Scientist: The target is 4a-hydroxytetrahydrobiopterin dehydratase from a Myxococcales bacterium.

Target sequence: MLRPPRLDAEVVSAWLATHPGWERDAGPAEGLVRAYSFADFASALAFVVRVGLFAERTDHHPELALRWGLATVRFSTHEPPGLTQLDFDGAEAADAAYRA

Starting minibinder: ESRRRQLEFAVRVLRRIFPGAKIYIEGEWIRLKFDSKGKLPPFESEEEVEEYLEEAAEELREIARRR

Backbone model:
């Protein structure tokens, strides 16, 4: 019996249509990925910290990277492989941290 | 150079906030990979982390001003 659940393709497509900037990518586990631009390094650092704090609170951790003026966030679910509501929740938290 | 010093400082900041994460420099990028659940031992709340981030932002600006 499958655990709750990988999201079906129609749900993911509808979500992407309302969250510009996010893309899905292929891999052993499908992911949601977005790059964010910043005016300086301190802003990129603060963003990464805020996303990381969310990840620690929710125990669903993205891959994070940053450099001057850029950060990238990738959420994925490995068990079972495929996108889940946790990935949407993470992506929305990252967007919220960016707007802050 | 000041960008290298900023990068190294940011790694120290991130390691303090996320002591359970693997944090390393790859070219011009800092990468974070979370290996285990971690608590933020030096911080009692996310508000304290935000205050620390404001101090870190000021230090990053100071590093940029040095030659």
């Amino acid at each position: 019996m499958l655990r709750p659940p990988r999201l079906d393709a129609e749900v993911v497509s509808a979500w992407l249509a309302t969250h510009p900037g996010w893309e899905r990518d292929a891999g052993p586990a499908e992911g949601l990925v977005r790059a964010y631009s910043f005016a300086d390094f301190a802003s990129a650092l603060a963003f990464v910290v805020r996303v990381g704090l969310f990840a620690e609170r929710t125990d669903h951790h993205p891959e994070l990277a940053l450099r001057w003026g850029l950060a990238t966030v990738r959420f994925s679910t490995h068990e079972p492989p495929g996108l889940t509501q946790l990935d949407f929740d993470g992506a929305e938290a990252a967007d919220a941290a960016y707007r802050a | 150079e000041s960008r290298r010093r900023q990068l190294e400082f940011a790694v120290r900041v991130l390691r303090r906030i996320f002591p359970g994460a693997k944090i390393y420099i790859e070219g011009e990028w800092i990468r974070l990979k979370f290996d285990s659940k971690g608590k933020l031992p030096p911080f009692e709340s996310e508000e304290e982390v935000e205050e620390y981030l404001e101090e870190a932002a000021e230090e990053l600006r100071e590093i940029a001003r040095r030659r």

Colleague: All structures and binding effects here come from computational predictions of the complex, not from measurements.

Scientist: What does F18Y+K37T do in the first round?

Colleague: Predicted affinity stays about level, so the starting design is kept. The binder's loop residue Phe18 lies against the target's Val49, Gly52, Leu53 and Glu56. Tyrosine gives up the packing on Leu53 but hydrogen bonds to the target backbone at Val49 and Leu53, perhaps an even trade. Binder loop position 37 makes no lasting contact either way.

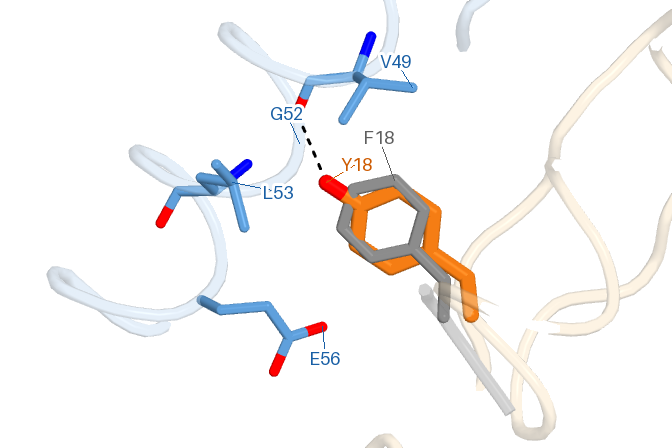
F18Y, with the old side chain in gray, the new one in orange, and target residues Val49, Gly52, Leu53 and Glu56 in blue. Dashes in these pictures mark polar contacts in a single prediction; some don't hold up in repeat predictions, and the text doesn't count them.

Scientist: And A57V, in the binder's second helix?

Colleague: Predicted affinity rises, making this the best design so far. Alanine only grazes the target's Ala42, whereas valine's two extra methyl groups settle against it, probably filling a gap. Nearby, the binder's Leu60 gains contact with target Leu45, and its Arg61 meets target Ala42 and forms a salt bridge with Asp40.

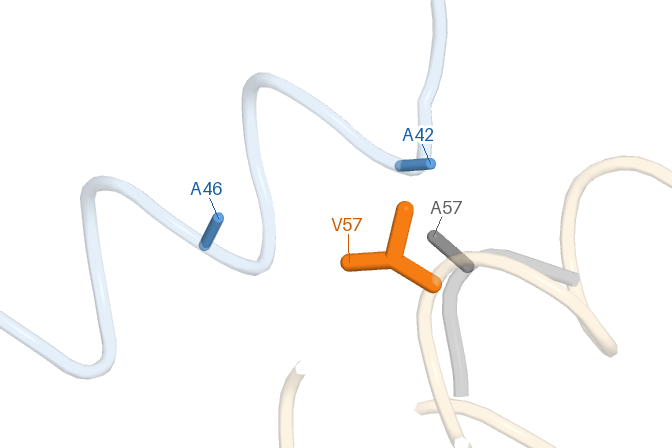
A57V beside target residues Ala42 and Ala46.

Scientist: Building on that, what about F18Q+L53T?

Colleague: Predicted affinity falls, and the pair is dropped. Of phenylalanine's four target partners, Gln18 keeps only Gly52. In the binder's second helix, Thr53 holds on to target Ala46 but loses Val49. Other contacts shift in both directions. Smaller, polar side chains probably cover this hydrophobic surface less well, though the two effects can't be separated.

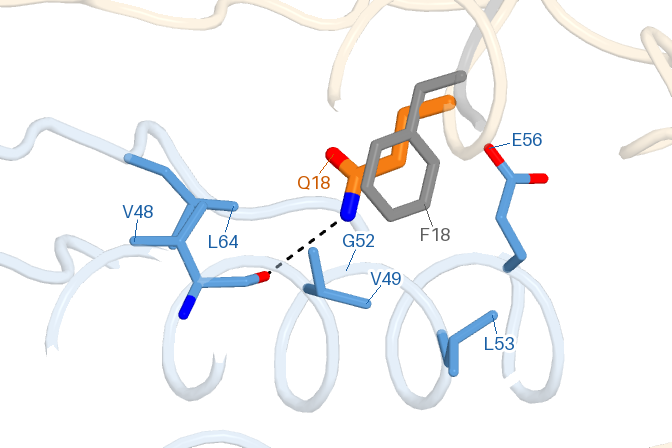
F18Q among target residues including Val49, Gly52, Leu53 and Glu56.

Scientist: How does F9R+I63L fare?

Colleague: There is no real change in predicted affinity, and neither substitution is kept. These positions, one in each binder helix, have no consistent contact with the target before or after.

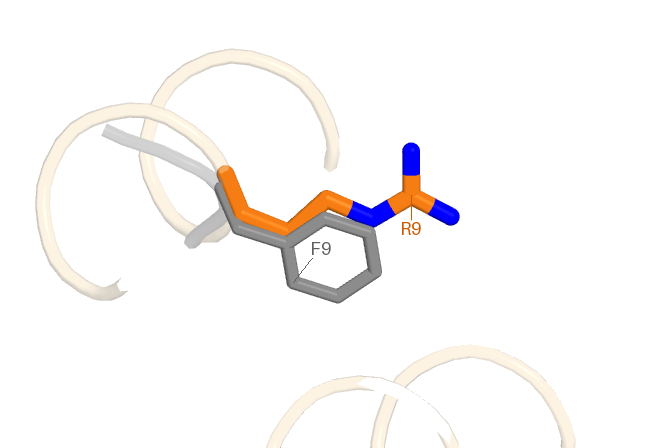
F9R, with no target residue near enough to be drawn.

Scientist: What about L32M, in the binder's second strand?

Colleague: Predicted affinity is much the same, so leucine stays. Methionine retains the backbone hydrogen bond and packing with target Leu64 but loses Val48. A flexible hydrophobic side chain seems an adequate stand-in.

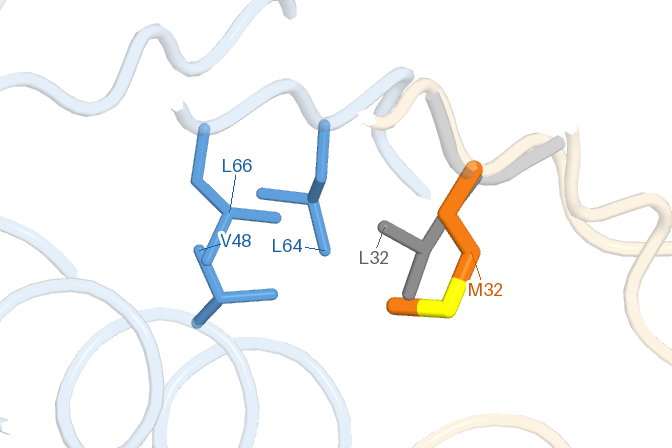
L32M with target residues Val48, Leu64 and Leu66.

Scientist: And E28D?

Colleague: It leaves predicted affinity about where it was and isn't adopted. The shorter acid in this binder loop still forms the salt bridge with target Arg67, and an added contact with target Trp68 brings no evident benefit.

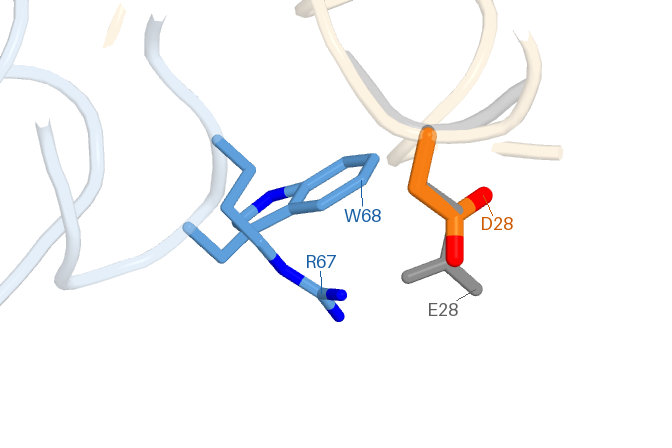
E28D near target residues Arg67 and Trp68.

Scientist: What does the same exchange do in the second helix, as E46D?

Colleague: Predicted affinity hardly moves, so Glu46 remains. Aspartate keeps the salt bridge to target Arg57 but no longer rests against that residue or target Leu53. The packing from glutamate's extra methylene appears to matter little.

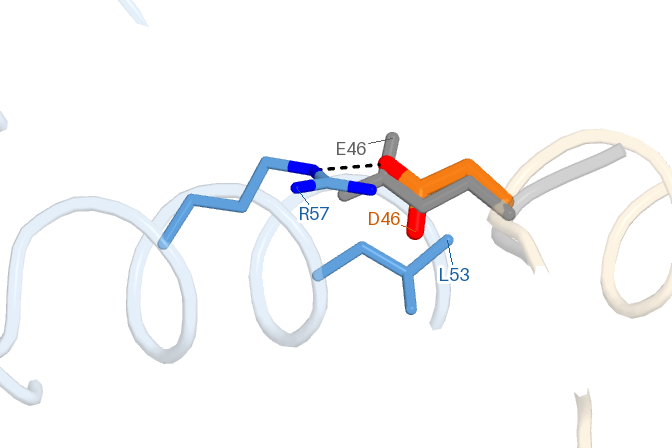
E46D with target residues Leu53 and Arg57.

Scientist: How about V49W, a turn along that helix?

Colleague: Predicted affinity falls, and the binder keeps its valine. Both side chains touch target Leu53, but with tryptophan the binder's Glu46 loses its contact there. E46D sheds that contact harmlessly, so the likelier cause is the bulky ring fitting poorly.

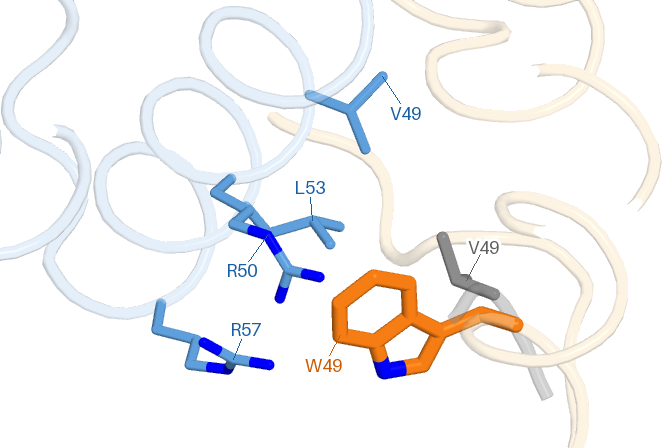
The binder's V49W facing target residues Val49, Arg50, Leu53 and Arg57.

Scientist: What comes of E28S+K33N?

Colleague: The predicted affinity is essentially unchanged, and the pair is set aside. Ser28 loses the salt bridge with target Arg67, while binder strand position 33 only brushes target Glu63 with either residue. The binder's Gln6 gains a hydrogen bond to target Trp68, and its Leu7 packs there too. The bridge may be dispensable, or these gains may offset it.

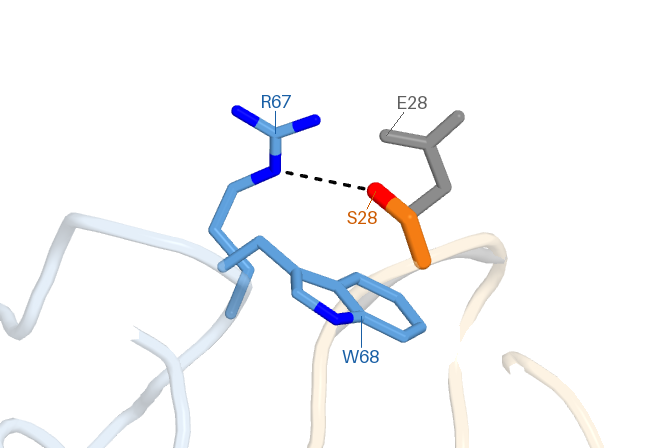
E28S beside target residues Arg67 and Trp68.

Scientist: And L60F, in the second helix?

Colleague: Predicted affinity falls sharply, so it is discarded. The binder's Leu60 nestles among the target's Phe41, Ala42 and Leu45, and phenylalanine loses Leu45. A flat, rigid ring probably can't seat itself where branched leucine does.

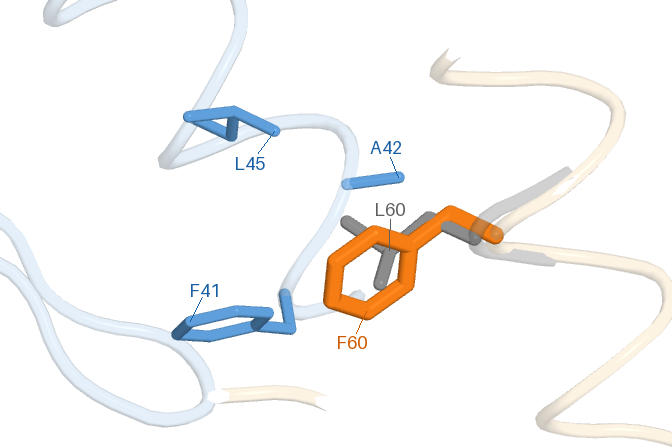
L60F with target residues Phe41, Ala42 and Leu45.

Scientist: What about L60Y?

Colleague: That brings another large fall in predicted affinity, and Leu60 stays. Tyrosine also misses target Leu45. In addition, the binder's Gln6 parts from target Phe41, and its Arg61 loses a hydrogen bond to target Ser43. Both rings fare badly, which points to size and shape more than to the hydroxyl.

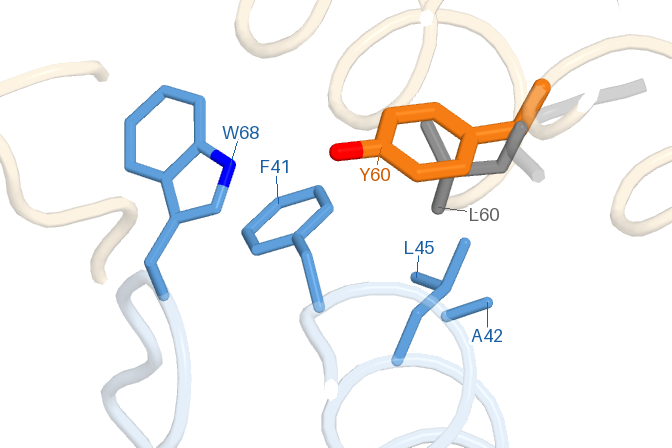
L60Y with target residues Phe41, Ala42, Leu45 and Trp68.

Scientist: How does the round with I30Y+E50W go?

Colleague: Predicted affinity falls steeply, and neither is carried forward. In the binder's second strand, Tyr30 keeps the backbone hydrogen bond to target Leu66 but loses the packing, and neighbouring Leu32 stops packing against target Val48 and Leu64. In the second helix, Trp50 trades a salt bridge with target Arg50 for packing against Arg50 and Leu53, while binder Glu46 loses that leucine. Disturbed strand packing is a plausible cause, but neither substitution is tested alone.

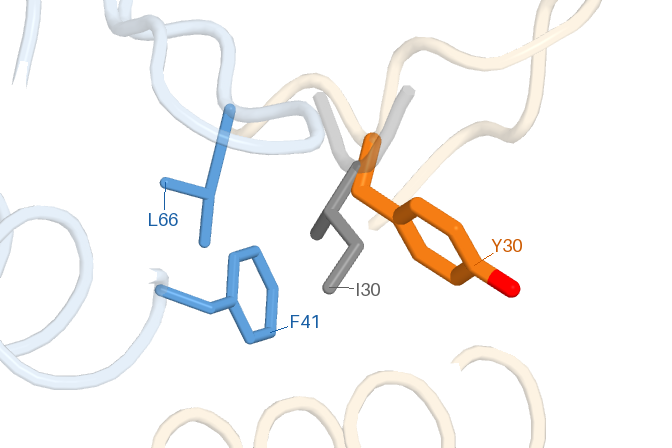
I30Y near target residues Phe41 and Leu66.

Scientist: And L32M+E58R?

Colleague: Predicted affinity holds steady, and the best design so far still carries only A57V. Met32 again keeps target Leu64 and loses Val48, while the binder's Leu7 picks up target Trp68. Position 58, in the binder's second helix, has no stable target contact with either charge.

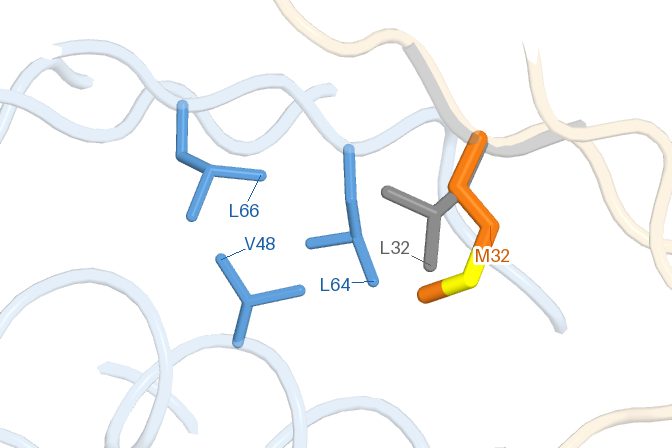
L32M beside target residues Val48, Leu64 and Leu66.

Scientist: What happens with E1S+E50L?

Colleague: Predicted affinity rises, and both join A57V in the best design so far. Binder position 50 gives up its salt bridge with target Arg50, and the leucine lies against target Leu53, plausibly extending the hydrophobic interface. The binder's first residue makes no lasting contact in either form, so E50L is the likelier contributor, although no variant isolates it.

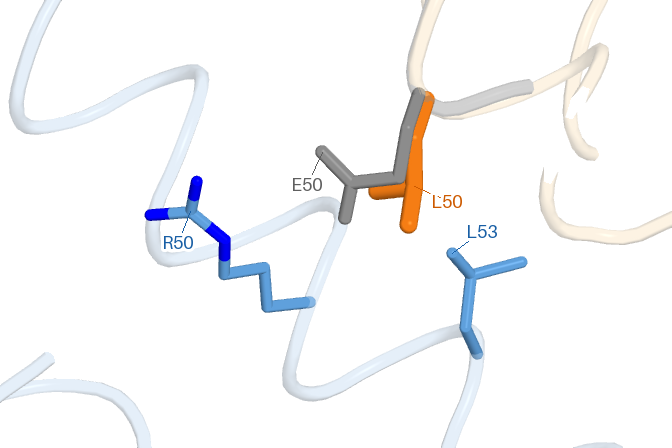
E50L with target residues Arg50 and Leu53.

Scientist: What does L32M do on this new background?

Colleague: Predicted affinity is again flat, so Leu32 is retained. Methionine preserves both interactions with target Leu64 and lets go of Val48. The binder's Lys33 and Phe34 gain contacts with target Glu63 and Glu56, respectively, to no clear advantage.

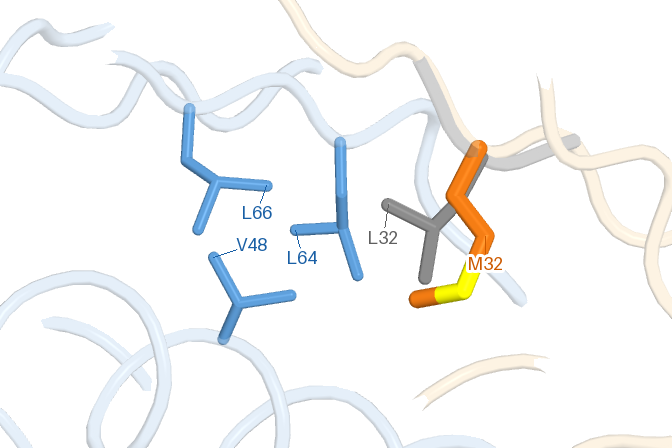
L32M and target residues Val48, Leu64 and Leu66.

Scientist: And Q6N+I30M?

Colleague: With these, predicted affinity falls, and both are left out. In the binder's first helix, Gln6 now touches target Phe41 and Trp68, but the shorter asparagine reaches only Phe41. Met30 keeps the hydrogen bond and packing with target Leu66. The cost could lie in the lost reach or in removing a strand-favoring isoleucine; the contacts don't settle it.

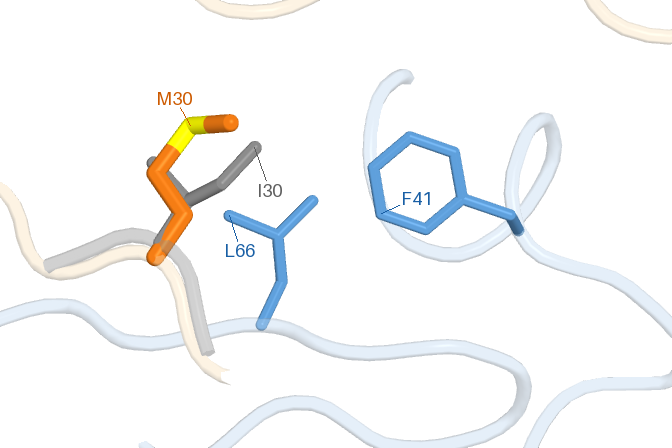
I30M beside target residues Phe41 and Leu66.

Scientist: What about E28D+E51R?

Colleague: No appreciable shift in predicted affinity follows, and the pair isn't kept. Asp28 maintains the salt bridge with target Arg67, and position 51, in the binder's second helix, makes no regular target contact before or after.

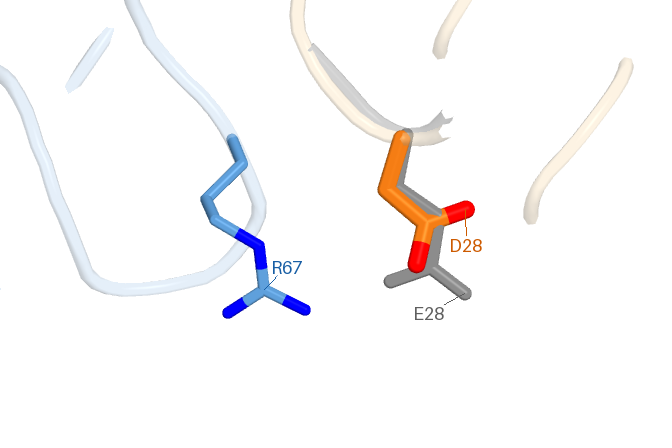
E28D with target residue Arg67.

Scientist: Which design is best overall?

Colleague: The one carrying E1S+E50L+A57V, which has higher predicted affinity than the start and a confidently modelled interface.

Its sequence: SSRRRQLEFAVRVLRRIFPGAKIYIEGEWIRLKFDSKGKLPPFESEEEVLEYLEEAVEELREIARRR

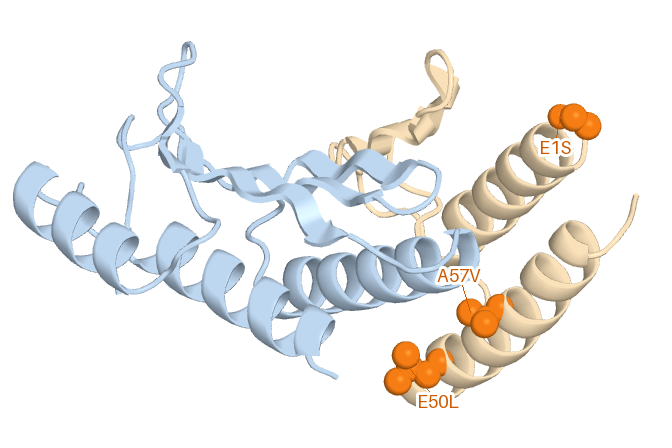
The final complex, with the target in pale blue, the binder in pale orange, and side chains that differ from the start as orange spheres.

Scientist: So what does this target want from a binder?

Colleague: The predictions favor closely fitted hydrophobic cover over the target's helical face, from Phe41 to Leu53. On the binder, that means valine at 57 against target Ala42, and leucine at 60 against Phe41, Ala42 and Leu45. Further along, they favor compact valine at binder position 49 and, judging from paired substitutions, leucines at 50 and 53 and an aromatic ring at 18.

The favored design also pairs a strand with the target's Leu64 and Leu66 through backbone hydrogen bonds, with isoleucine at binder position 30 and leucine or methionine at 32. The binder's Gln6 spans target Phe41 and Trp68, and its Trp29 lies across the target's strands, though it is never varied. At the edges, either acid serves at binder positions 28 and 46.

The predictions argue against aromatic rings at binder position 60 and tryptophan at 49. Less certainly, since these come in pairs, they also disfavor replacing Ile30, shortening Gln6, and putting smaller polar residues at binder positions 18 and 53.